User: The target is an archaeal RusA family crossover junction endodeoxyribonuclease: MAGREEENEQEDRDYEASPAEDIDHYLRPGENEDFIEFFVCGDPKPQGSTRSYYLKKIDRVVTIHGNKDTKKWQLRIATEAQHANEKRAISFYSPDPRFGYEVEAEFVFQRPKSLPKKINLNTKRPDVDKLVRTVLDGLAKVLIPDDSQVVSIITKKRYAVENESPGVRIAVRRLRQ

The starting minibinder is: SDDDDYGETDYYLIEVDGKEYGMSVARKEEKEGEYYPYLVFLFSEDLRFLLRAEIRAREGDMAEILEQAIERYDEQQ

Computed backbone of the complex, before any changes:
Amino acid sequence: MAGREEENEQEDRDYEASPAEDIDHYLRPGENEDFIEFFVCGDPKPQGSTRSYYLKKIDRVVTIHGNKDTKKWQLRIATEAQHANEKRAISFYSPDPRFGYEVEAEFVFQRPKSLPKKINLNTKRPDVDKLVRTVLDGLAKVLIPDDSQVVSIITKKRYAVENESPGVRIAVRRLRQ
Amino acid sequence: SDDDDYGETDYYLIEVDGKEYGMSVARKEEKEGEYYPYLVFLFSEDLRFLLRAEIRAREGDMAEILEQAIERYDEQQ
């Protein structure tokens, strides 16, 4: 028993004490390789009318579209995901198709002036599953390689409290098998 | 720190050469000469990250910002 236990504990110790491959040595303080969290404010700035620009140096025409509010919200989510990822010592993105992901999304809506302060759950449209779909579309190919790898979703829809900004708190946890 | 000097981000859905992209643009608060530093992200239509560019342009000169961003992206191809 003791001999096998020592060999197993040495294997467990080698497993635990594999310092050349200990990812924590390459991370910034407080950073977890398998976790990323950030907040996205929910008030995208409106674009004006559709505009076209001729870019003479490169001989191209570029059009800015004025009327795609859902797509702009998705772009905002993707932008903030990229910002959060860039603050990390090691990118959260992994192309490995075997990883699973848990996505948490807490939606914070602007509180109507008439709403009693003790009411915090948002029971009005939009439906929370449609809100989550937009988040997943914004995270795909920025933080996770494919939406099919999302195996768990935790979500809540509520009103802002005190001076809280409307938006969505997004957390992504990598699940290894 | 210096990476946090950018102000609010503006978001654009753009089309060039028949293809759609997402672009985000944030400006630093203070000028550098006649120009402002901008941080530009470019995304594909399905929101795959394509480009991070630090660009110098006059305040609000969207044509100049677009031109430099697209030129930088083309150089990566």

How does it sit on the target?

Advisor: The binder's first strand pairs with the backbone of target T63 and H65. Its sheet and loops cover the target helix from K71 to E86, while its helix lies against target Y53, L55 and I58. All structures and binding effects here are computed, not measured.

User: What does Y12→V do?

Advisor: Binder Y12, on the first strand, rests against target Q47 and I64. Predicted affinity decreases. The mutant cannot be placed reliably, so its contacts are unknown, but valine may be too short to replace the ring. The starting design remains the baseline.

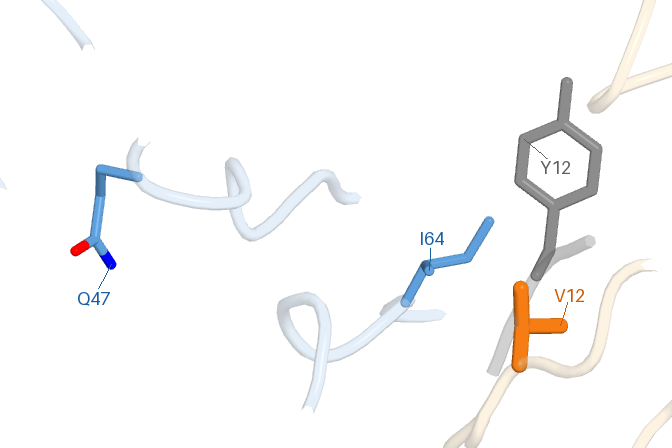
Y12→V is shown near target Q47 and I64, with the old side chain gray, the new one orange and target residues blue. The close-ups each come from a single predicted structure, whose polar contacts are dashed; the discussion ignores those that don't recur across predictions.

User: And L13→I?

Advisor: Binder L13 makes the backbone hydrogen bond to target H65 and touches K68, K71 and K72. Predicted affinity increases. Isoleucine has the same partners, so contacts don't explain the gain, though its β-branched shape may favor the strand. I13 joins the baseline.

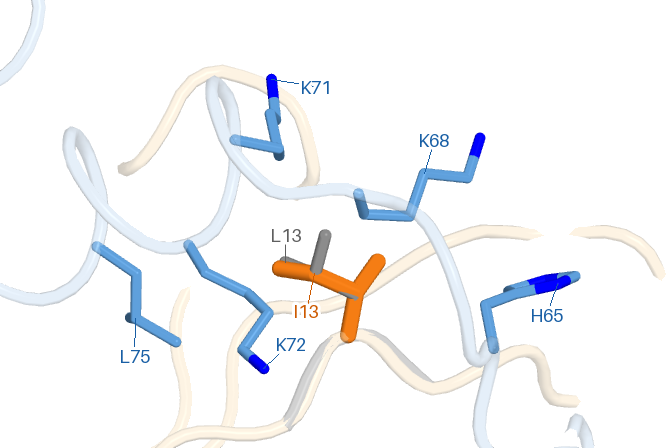
L13→I is shown among target H65, K68, K71, K72 and L75.

User: What about I13→F?

Advisor: Binder I13 lies against those three target lysines. With phenylalanine, predicted affinity decreases sharply. No dependable binding arrangement emerges; perhaps the ring is too bulky for the space.

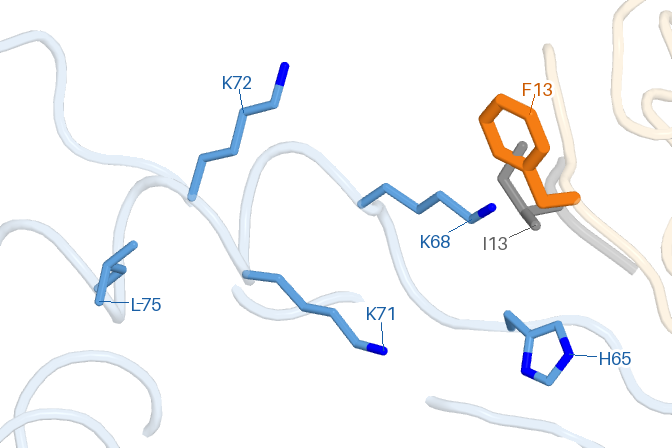
I13→F appears beside target K68, K71 and K72.

User: What happens with I13→Q/A63→F/E67→F?

Advisor: Besides I13, this alters two binder helix residues: A63 grazes target Y53 and L55, while E67 touches target L55, K57 and I58 and hydrogen-bonds to K57's backbone. There is a large decrease in predicted affinity, and the mutant's placement is uncertain. Polarity at position 13 or crowding by the rings could be responsible, but their effects can't be separated.

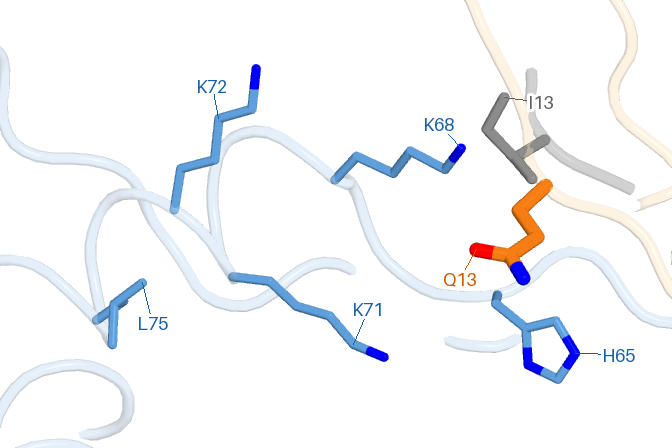
I13→Q is drawn with target H65, K68, K71 and K72.

User: How about E29→R?

Advisor: Binder E29 sits in a loop with no lasting target contact. Predicted affinity increases. Arginine makes no lasting contact either, and although binder M62 regains contact with target I64, the cause is unclear. R29 is carried forward.

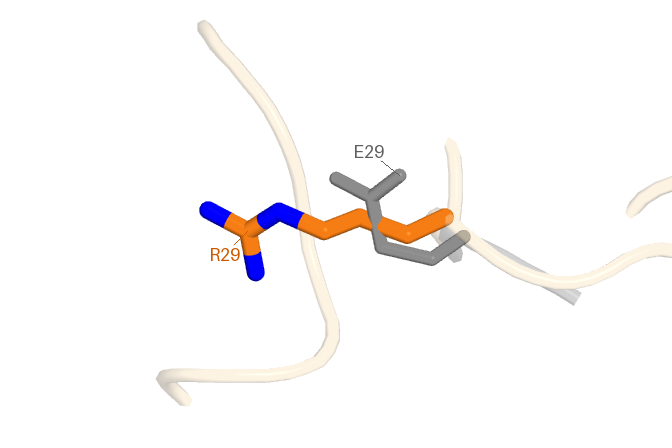
E29→R is shown with no target residue close enough to draw.

User: And E15→K?

Advisor: Binder E15, on the first strand, pairs with target T63's backbone and both touches and hydrogen-bonds to H65. Predicted affinity decreases greatly. Lysine keeps the pairing and packing but loses the bond to H65, which binder E20 picks up. A positive charge may be unwelcome beside this lysine-rich part of the target.

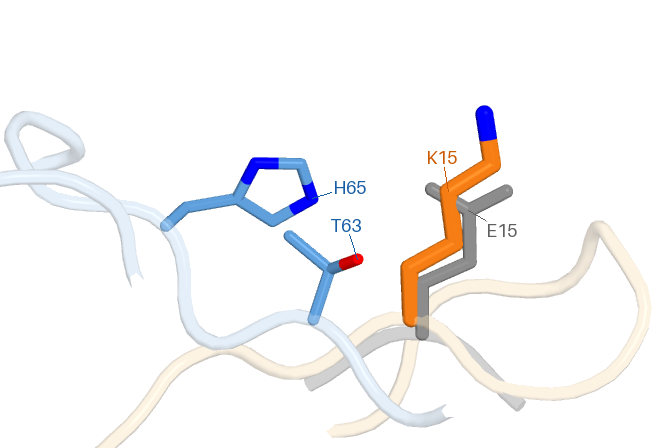
E15→K appears beside target T63 and H65.

User: What does F41→Y do?

Advisor: Binder F41, on the third strand, lies along target T79, Q82, H83 and E86. The change increases predicted affinity. Tyrosine gives up H83 but keeps the others and hydrogen-bonds to E86, so it probably adds a polar anchor to the ring's packing. Y41 enters the baseline.

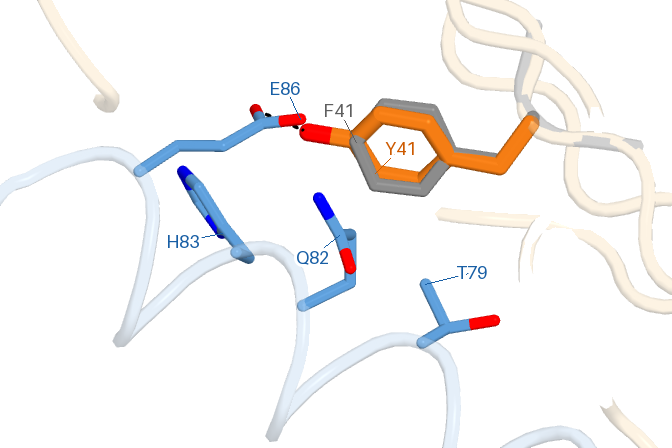
F41→Y is shown with target T79, Q82, H83 and E86.

User: And F43→Y?

Advisor: Binder F43, on the same strand, contacts target L75, A78 and T79. Here predicted affinity decreases steeply. Tyrosine hydrogen-bonds to T79 but leaves A78, while binder S24 loses its hydrogen bond to T79 and binder Y41 its packing there. The hydroxyl seems to disturb a snug, largely nonpolar patch.

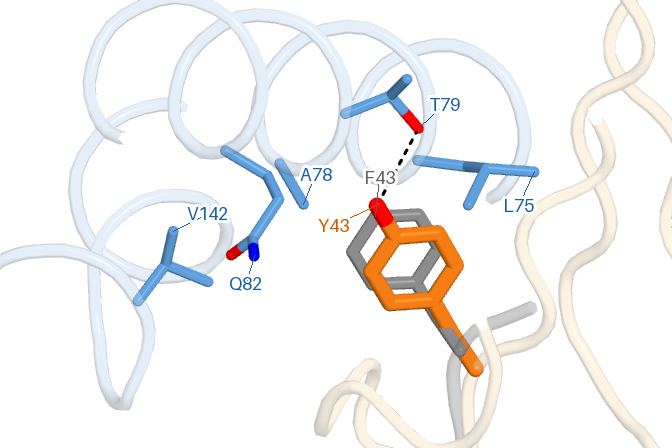
F43→Y is drawn near target L75, A78 and T79.

User: What about L47→F/F49→L/A69→V?

Advisor: In a binder loop, L47 touches target Q74, L75 and A78, and F49 touches target Q82. A69, in the binder helix, has no persistent target partner. Predicted affinity increases for this mutant. Those positions keep the same contacts, and binder E45 gains a salt bridge to target K71. Redistributing bulk may seat the loop better, though no single change can be credited. All three are kept.

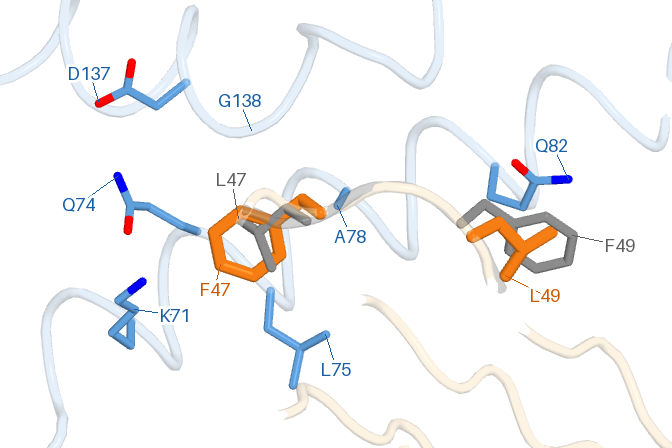
L47→F/F49→L is shown with target K71, Q74, L75, A78 and Q82.

User: How does D46→F/F47→I/A63→S fare?

Advisor: Binder D46 brushes target A140 and K141, F47 covers target Q74, L75 and A78, and A63 grazes target Y53 and L55. Together the changes decrease predicted affinity greatly. F46 finds no stable partner, I47 reaches only Q74, and S63 stays marginal. Three binder-to-target contacts also disappear: E45 to K71, F43 to T79, and I13 to L75, which the baseline now has. Looser packing along the target helix is a plausible cause.

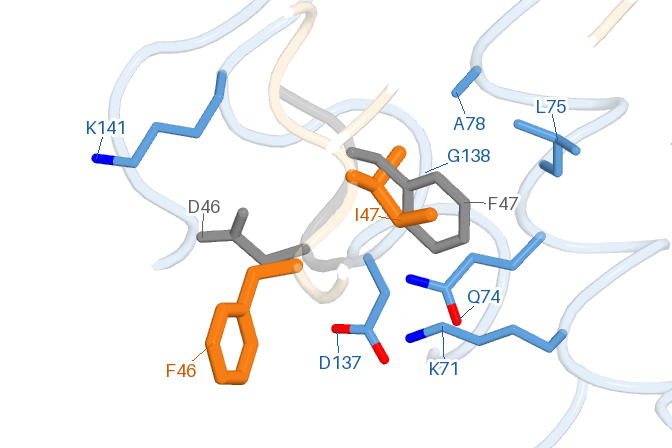
D46→F/F47→I appears with target Q74, L75, A78 and K141.

User: And I13→H?

Advisor: Binder I13 is nestled among target K68, K71, K72 and L75. Predicted affinity decreases by a wide margin. Histidine keeps the strand pairing and lysine contacts, and adds hydrogen bonds to the backbone of K71 and K72, but loses L75. Those bonds apparently don't repay the cost of burying a polar ring.

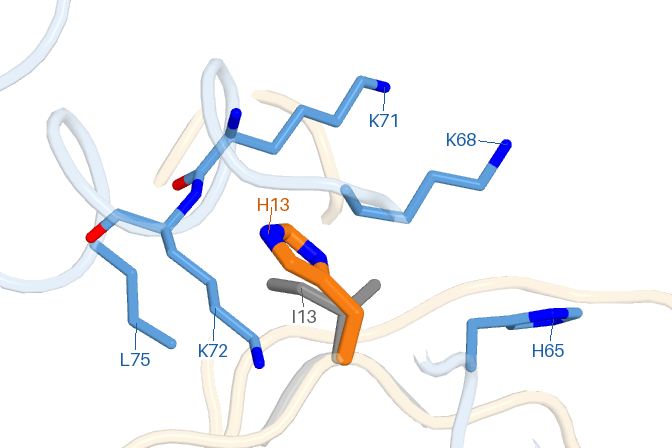
I13→H is shown among target K68, K71, K72 and L75.

User: What does Y41→A do?

Advisor: Binder Y41 covers target T79, Q82 and E86 and hydrogen-bonds to E86. A large decrease in predicted affinity follows. Alanine holds none of these contacts; binder S24 also loses target T79, and binder I13 loses target L75. The ring likely helps seat the whole sheet.

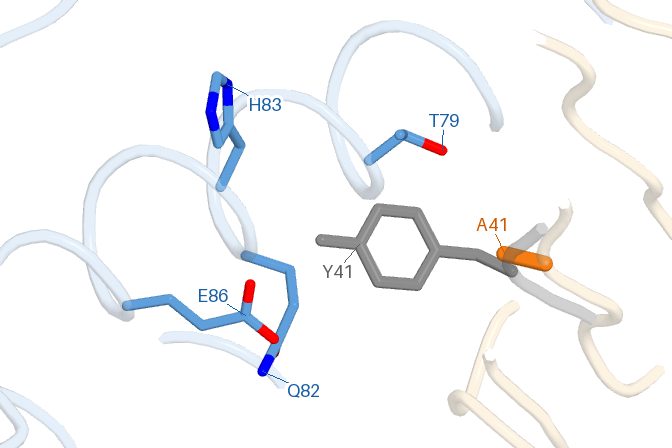
Y41→A is drawn with target T79, Q82, H83 and E86.

User: How about E15→I/F47→Y/R48→D?

Advisor: Binder E15 bonds to target T63 and H65, F47 meets target Q74, L75 and A78, and the loop residue R48 leans on target K141. Predicted affinity decreases sharply. I15 lacks the H65 hydrogen bond, Y47 loses A78, and D48 only skims K141. A hydroxyl may fit poorly near A78, as at binder position 43, but any of the three could contribute.

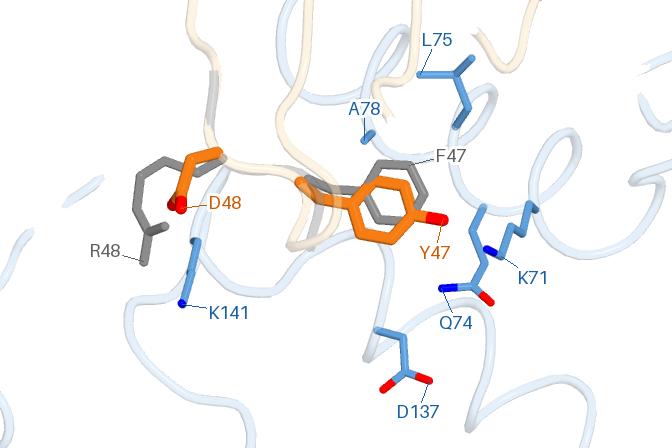
F47→Y/R48→D appears near target Q74, L75, A78 and K141.

User: And I13→A?

Advisor: Binder I13 touches target K68, K71, K72 and L75 while pairing with H65. Alanine decreases predicted affinity greatly. The backbone bond survives, but only the K68 packing remains, suggesting that a methyl group leaves the site underfilled.

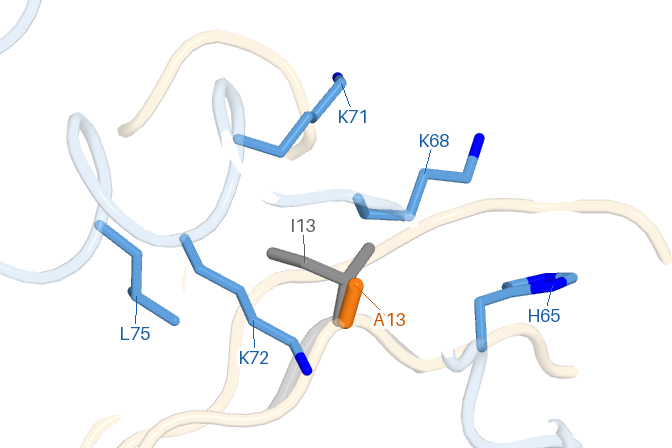
I13→A is shown with target H65, K68, K71, K72 and L75.

User: What about E15→A?

Advisor: Binder E15 pairs with target T63 and hydrogen-bonds to H65. Predicted affinity is essentially unchanged. Alanine keeps only the backbone pairing, while binder I13 picks up contact with H65. The glutamate side chain therefore looks dispensable, and lysine's penalty more likely came from its charge or length than from the lost bond. The baseline keeps E15.

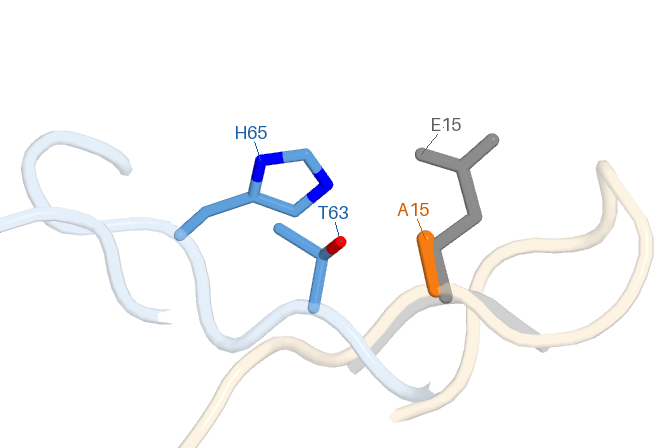
E15→A is drawn beside target T63 and H65.

User: Which design comes out best overall?

Advisor: It carries L13→I/E29→R/F41→Y/L47→F/F49→L/A69→V: SDDDDYGETDYYIIEVDGKEYGMSVARKREKEGEYYPYLVYLFSEDFRLLLRAEIRAREGDMAEILEQVIERYDEQQ

Its predicted affinity is far higher than the starting design's, and its interface is modelled with confidence.

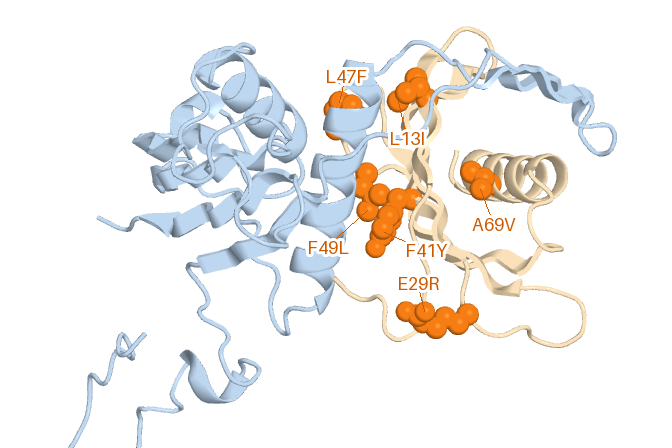
The final complex is shown with the target pale blue, the binder pale orange and side chains that differ from the start as orange spheres.

User: So what does this target want from a binder?

Advisor: The predictions favor a strand paired with target T63 and H65, together with closely fitted side chains along the target helix. Binder position 13 does best with isoleucine, medium-sized and nonpolar, and position 12 prefers tyrosine to valine. Position 41 favors a tyrosine that reaches target E86, whereas position 43 favors phenylalanine against target L75 and A78. Phenylalanine also appears to suit position 47, though it is only tested alongside other changes. Position 15 accepts glutamate or alanine.

They disfavor lysine at 15, a ring or alanine at 13, losing the ring at 41 and adding a hydroxyl at 43. At positions 13 and 43, new hydrogen bonds do not appear to make up for lost nonpolar packing.